# Tuning a nanobody against a Streptomyces lipocalin-like protein

The target is a lipocalin-like domain-containing protein from an unclassified Streptomyces: MEIVGTWSGTVCVENSLFGAQEDATVGEEPWTELDLDSGPLVAGRGALLIVSPSIDHDADVTVQVLSGAPNAREQAGWATAGRAVYHSTGTDLAVCSLTQGFESTGLELQERTYSVRLLRRQVQMEEQNDAFLIQLW

The starting nanobody, numbered sequentially rather than by an antibody scheme: QVQLQESGGGLVQAGGSLRLSCAASGSTFGIEAMGWYRQAPGKQREFVAISIGSLKVRAGSVKGRFTISRDNAKNTVYLQMNSLEPEDTAVYYCNVRIDEGSYWGQGTQVTVSA

Predicted starting complex, target first:
């Protein structure tokens, strides 16, 4: 398993929500009612939605595209928070918050189905932002 | 500024229902999101449900039991709570987001007895 693409940034999480959306789905309404059955992550066609355990805060977010399935037991310091199936349109993926527009990741996705997992850092020092890791393969 | 009026809380037996309401008044132009959070004793305030435009999101713990709805003409958000369980006992808070800021209600107690 290799990391074939990565993006990192700080996201302003508002109302416990942040997400990502691909260019091809901007202006569409890919979903109107969502339940978080499989944890704090929902994924669909060209879009992801994540519910943070904190309400309003900055979060350090990393998005990784992997060449294959990651090792299930090797993420020291991280806890798996959710899993989903993601249907990429093959267009640019941008991270977004409720009121702060979009920030492009520049990640090269293919138009296909990916597995997604969300990880959350287990221990935060008082001055550290909450951290999330999103892996697609 | 924005004022929030919450109502509908109370004591109910397990399996029962309650409907929470939160009406926003004052400087309410441009409301972007309205939602519900809850805080049980000794726990952090946690997400329950939110309405953003046509999008509605619910926590997995309340799937199939709680429904969020919104009357934009009245700037009011509702939480219909069915099949209540003792684990739902908490103070429920309304939150309304306008521009860069949000406003919190004073909270309404929901108590579910076995």
């Amino acid at each position: 398993m290799e990391i074939v693409g990565t993006w990192s940034g700080t996201v302003c999480v508002e109302n416990s929500l942040f997400g990502a959306q691909e260019d091809a789905t901007v202006g569409e309404e890919p979903w109107t009612e969502l339940d978080l059955d499989s944890g704090p992550l929902v994924a669909g066609r060209g879009a992801l939605l994540i519910v943070s355990p904190s309400i309003d805060h900055d979060a350090d977010v990393t998005v990784q595209v992997l060449s294959g399935a990651p090792n299930a037991r090797e993420q020291a310091g991280w806890a798996t928070a959710g899993r989903a199936v993601y249907h990429s349109t093959g267009t640019d993926l941008a991270v977004c918050s409720l009121t702060q527009g979009f920030e492009s990741t520049g990640l090269e996705l293919q138009e296909r189905t990916y597995s997604v997992r969300l990880l959350r850092r287990q221990v935060q020092m008082e001055e550290q932002n909450d951290a999330f890791l999103i892996q697609l393969w | 500024q924005v004022q929030l009026q919450e109502s509908g809380g109370g004591l109910v037996q397990a399996g029962g229902s309650l409907r929470l309401s939160c009406a926003a008044s004052g400087s309410t132009f441009g409301i972007e999101a309205m939602g519900w959070y809850r805080q049980a004793p000794g726990k952090q305030r946690e997400f329950v449900a939110i309405s953003i435009g046509s999008l509605k999101v619910r926590a997995g713990s309340v799937k199939g039991r709680f429904t969020i709805s919104r009357d934009n003409a009245k700037n009011t958000v509702y939480l219909q709570m069915n099949s209540l369980e003792p684990e739902d006992t908490a103070v429920y808070y309304c939150n309304v987001r306008i521009d860069e800021g949000s406003y919190w209600g004073q909270g309404t107690q929901v108590t579910v007895s076995a």

All structures and binding effects here are model predictions, so experiments might tell a different story.

## 1. V57M and R97T

Problem: What happens when the binder takes V57M in CDR2 and R97T in CDR3?

Solution: Predicted affinity decreases sharply. In the baseline, V57 rests against target L36, while R97 forms salt bridges with target E14 and D56 and hydrogen-bonds to N15. The variant cannot be placed reliably, plausibly because threonine lacks arginine's reach and charge.

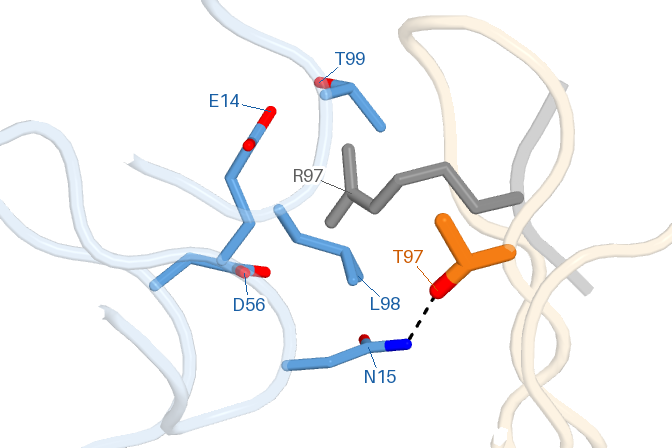
R97T near target E14, N15 and D56, with the old side chain gray, the new one orange and target residues blue. Only one of the repeated predictions is pictured each time, with dashes for its possible hydrogen bonds; a bond that most other predictions lack is treated as absent in the text.

## 2. N95V and S102E

Problem: How does CDR3 respond to N95V and S102E?

Solution: The pair is predicted to be very damaging, and no dependable complex emerges. Valine cannot reproduce the side-chain hydrogen bond from binder N95 to target N15. S102 only grazes target D56, but a glutamate there may be repelled.

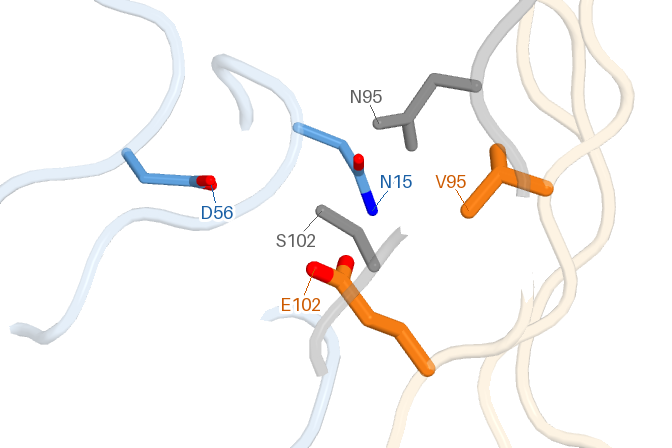
S102E and N95V with target N15 and D56.

## 3. S54G and A59S

Problem: What do S54G and A59S do in CDR2?

Solution: This design underperforms in silico. Binder S54 brushes target E29 and T32, and A59 brushes target L36. Such light contacts do not explain the loss, and the new binding geometry is uncertain.

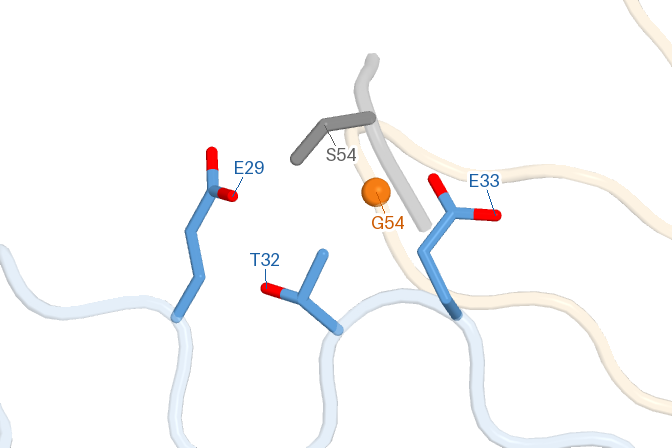
S54G with target E29, T32 and E33.

## 4. I50M and R97N

Problem: How does the binder fare with I50M and R97N?

Solution: It falls far behind in silico, with no trustworthy placement. I50, in CDR2, originally sits against target N15 and L17. Methionine keeps that position hydrophobic, but neutral asparagine cannot replace R97's salt bridges, a likely cost.

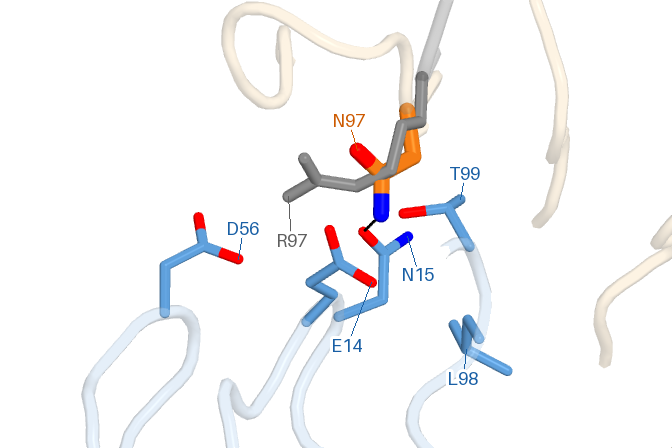
R97N with target E14, N15 and D56.

## 5. I50R and R58G

Problem: What follows from I50R and R58G in CDR2?

Solution: Predicted affinity drops steeply. Baseline R58 makes backbone hydrogen bonds with target L34 and L36 and a salt bridge with D35. The new arrangement is unresolved, but glycine may loosen that backbone pairing, while arginine at 50 may force a charge against hydrophobic target L17.

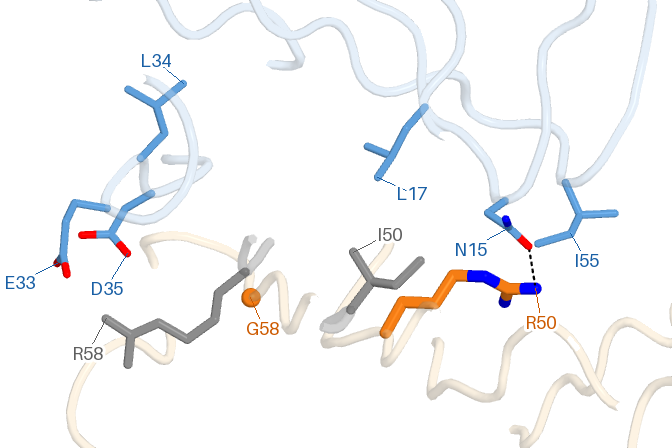
R58G and I50R with target N15, L17, L34 and D35.

## 6. I52W and R97Y

Problem: What about two aromatic swaps, I52W and R97Y?

Solution: Together they are predicted to be severely damaging, leaving the binder's position unclear. Tryptophan may be too bulky where binder I52 meets target L98. Tyrosine is long, but offers target E14 and D56 no positive charge.

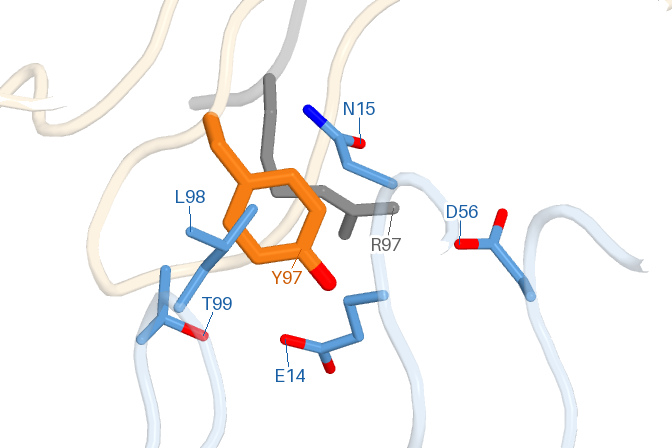
R97Y with target E14, D56 and L98.

## 7. D99F and S102D

Problem: Where do D99F and S102D take the design?

Solution: It underperforms badly in silico and yields no reliable complex. Binder D99 and S102 only skim target T99 and D56, respectively, so lost contacts explain little. As in step 2, an acid at 102 might repel D56.

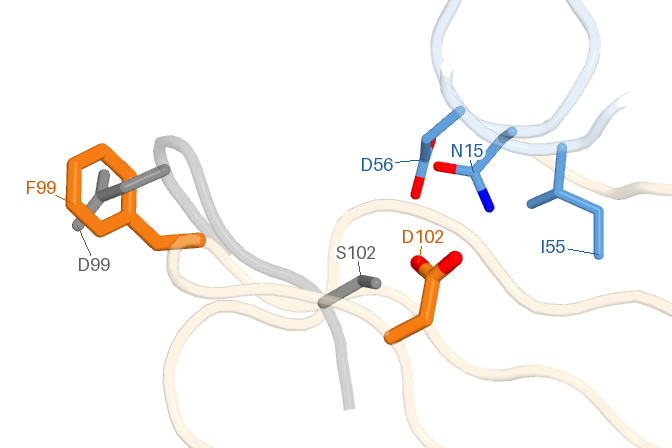
S102D and D99F with target N15, I55 and D56.

## 8. S54H and R58H

Problem: How does CDR2 handle two histidines, S54H and R58H?

Solution: Predicted affinity decreases. H54 grazes target E29 and T32, as serine does. H58 loses arginine's backbone hydrogen bonds and its bridge to target D35, keeping only a light touch on L36, and binder L55 slips off target L34. This wider loosening may matter more than any single contact.

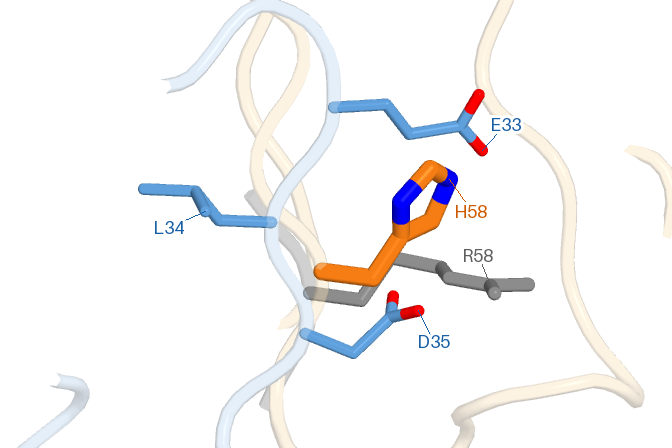
R58H with target E33, L34 and D35.

## 9. K56S and R97H

Problem: What is the effect of K56S with R97H?

Solution: The predicted damage is large, and the new contacts cannot be trusted. Binder K56 lies against target E33 and pairs its backbone with L34. Serine could keep that pairing, but short, mostly neutral histidine seems a poor substitute for R97 between two target acids.

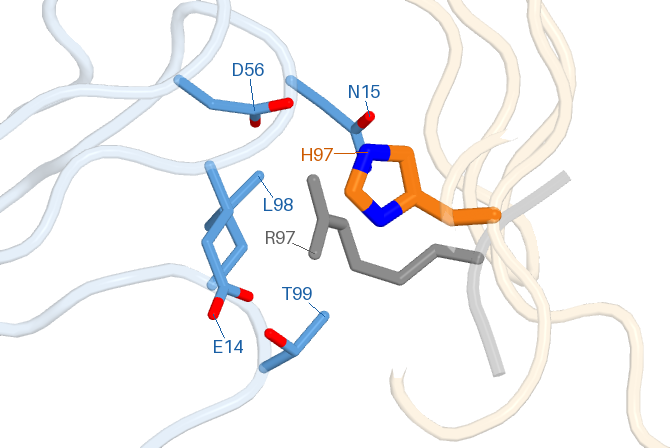
R97H with target E14, N15 and D56.

## 10. F29S and I98T

Problem: What comes of F29S in CDR1 and I98T in CDR3?

Solution: Predicted affinity increases, and both swaps enter the baseline. Neither original residue has a steady target contact; S29 still has none, and T98 just reaches target T99. Elsewhere, binder Y37 gains a hydrogen bond to target N15, and R97 settles against target T99. The benefit may therefore be indirect, and neither swap can claim it alone.

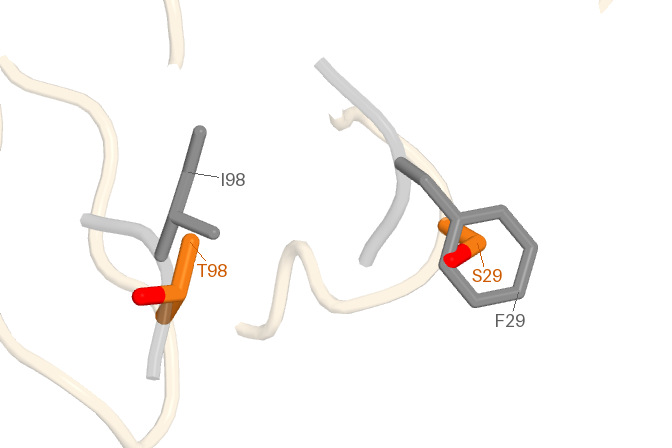
I98T and F29S, with no target residue close enough to draw.

## 11. R58S and D99L

Problem: How does the updated baseline take R58S and D99L?

Solution: The pair is predicted to be tolerated, with essentially no change, and is not carried forward. S58 gives up the salt bridge to target D35 and the backbone bond to L36. Binder L99 leans on target T99, as D99 does in this baseline. Either R58 is dispensable here or the leucine compensates.

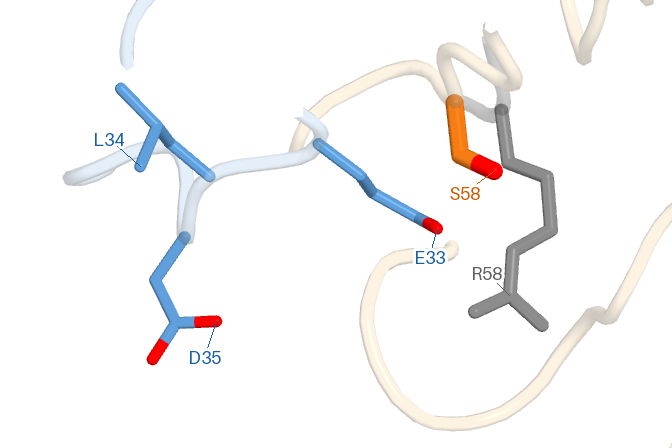
R58S with target E33, L34 and D35.

## 12. G53N and S54R

Problem: What do the neighboring CDR2 swaps G53N and S54R bring?

Solution: This design outperforms the baseline in silico and replaces it. Position 53 has no steady target contact before or after. At 54, serine's hydrogen bond to target E29 becomes an arginine salt bridge, and binder L55 gains contact with target T32. Charge pairing is a plausible cause, though G53N may contribute.

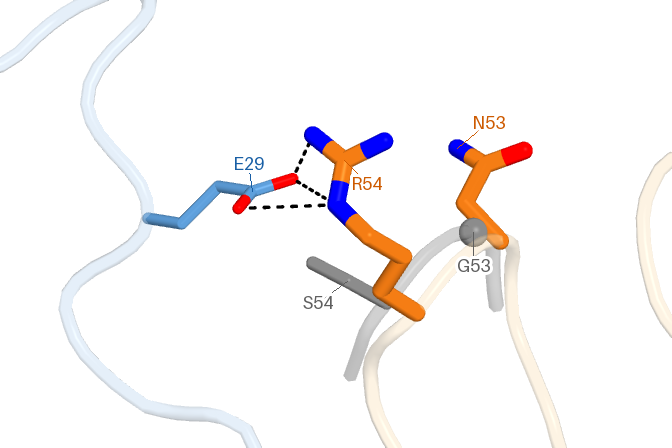
S54R and G53N with target E29.

## 13. I52L and R54L

Problem: What happens with two leucines, I52L and R54L?

Solution: A large decrease in predicted affinity follows. L52 keeps isoleucine's contact with target L98, whereas L54 loses the bridge to target E29 and merely brushes T32. That points toward the lost charge, although the altered shape at 52 could also hurt.

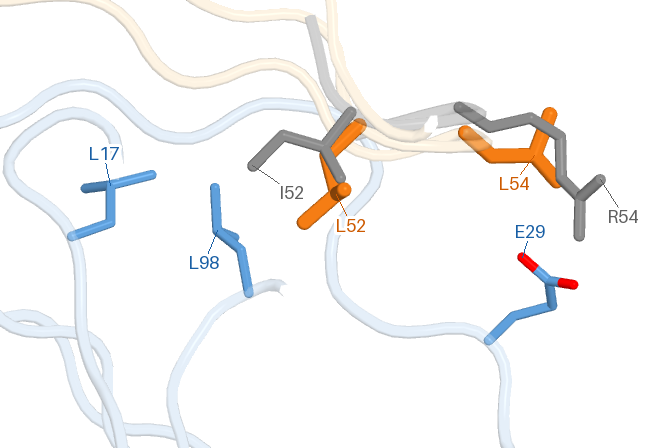
I52L and R54L with target L17, E29 and L98.

## 14. E32A and L55S

Problem: How do the smaller side chains of E32A and L55S perform?

Solution: They are predicted to be damaging. In CDR1, E32 rests on target T99, which alanine hardly reaches. Binder L55 covers target W31, T32 and L34; serine keeps only W31, adding a hydrogen bond to its backbone. Binder K63 also loses its salt bridge to target D37. The new bond apparently cannot repay these losses.

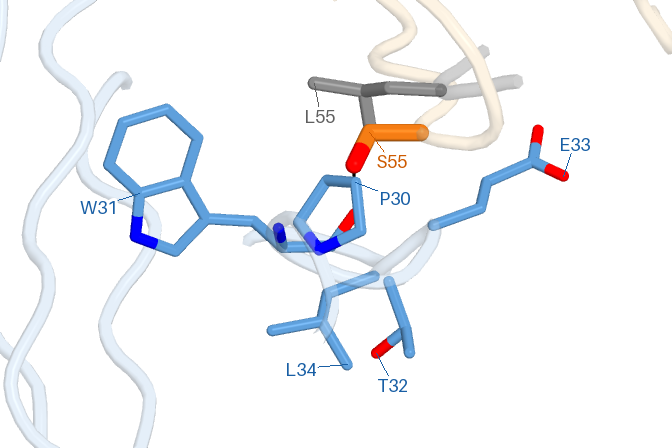
L55S with target W31, T32 and L34.

## 15. K56L and V57W

Problem: What do K56L and V57W change?

Solution: The design strongly underperforms in silico. Binder K56 pairs its backbone with target T32 and L34, while L56 only skims L36. V57 nestles against target L34, L36 and L49; W57 instead meets L17, V42, L49 and V51. The binder shifts, and R58 loses its backbone bond to target L34. Tryptophan's bulk may be prying the paired backbones apart.

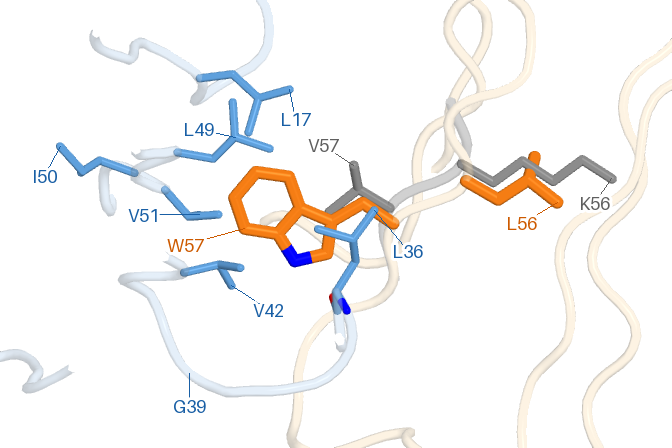
V57W and K56L with target L17, L36, V42, L49 and V51.

## 16. R97L and S102Y

Problem: How does CDR3 fare with R97L and S102Y?

Solution: Predicted affinity plunges, and no convincing binding mode remains. Leucine cannot supply R97's salt bridges to target E14 and D56 or its hydrogen bond to N15. That seems the likelier cause, though tyrosine also adds bulk where S102 grazes target D56.

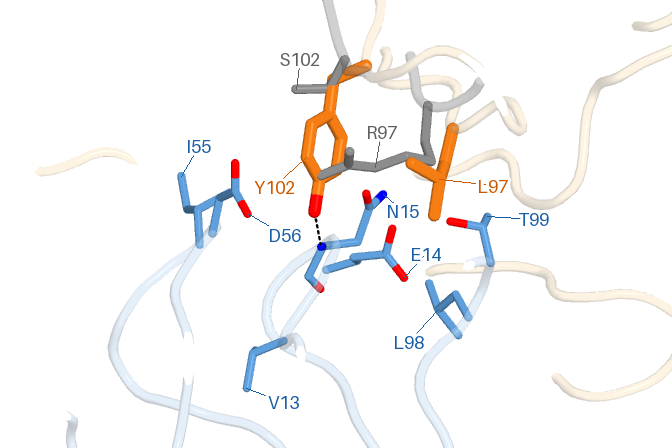
R97L and S102Y with target E14, N15 and D56.

## The resulting design

The best design comes from step 12 and carries F29S, G53N, S54R and I98T. It far outperforms the start in silico, with a moderately confident predicted interface.

Its sequence: QVQLQESGGGLVQAGGSLRLSCAASGSTSGIEAMGWYRQAPGKQREFVAISINRLKVRAGSVKGRFTISRDNAKNTVYLQMNSLEPEDTAVYYCNVRTDEGSYWGQGTQVTVSA

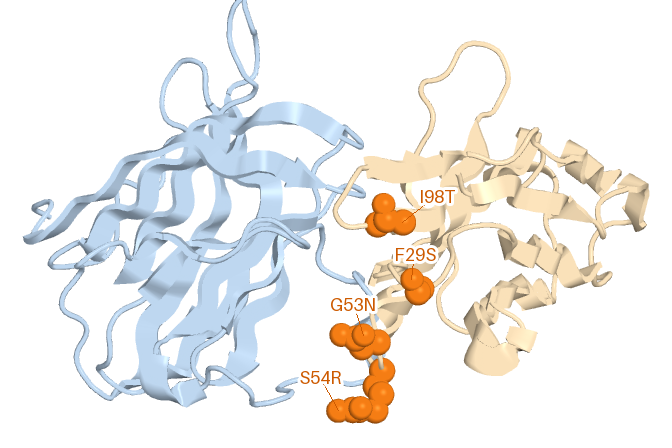
The final complex, with the target pale blue, the binder pale orange and the changed side chains as orange spheres.

## What this target wants

The predictions favor positive charges facing the target's acids: binder R97 at E14 and D56, and R54 at E29. Every design replacing either arginine fares far worse, though always with a second swap. Binder R58 and K63 bridge to target D35 and D37, but R58 appears more negotiable.

The favored design also offers hydrogen-bonding side chains, Y37 and N95, to target N15. Medium-sized hydrophobic residues at binder 50, 52, 55 and 57 cover the target's leucines, while the backbone at 56 and 58 pairs with target T32, L34 and L36.

Judging from paired swaps, the predictions argue against shrinking binder L55, crowding 57, charging 50 or placing an acid at 102.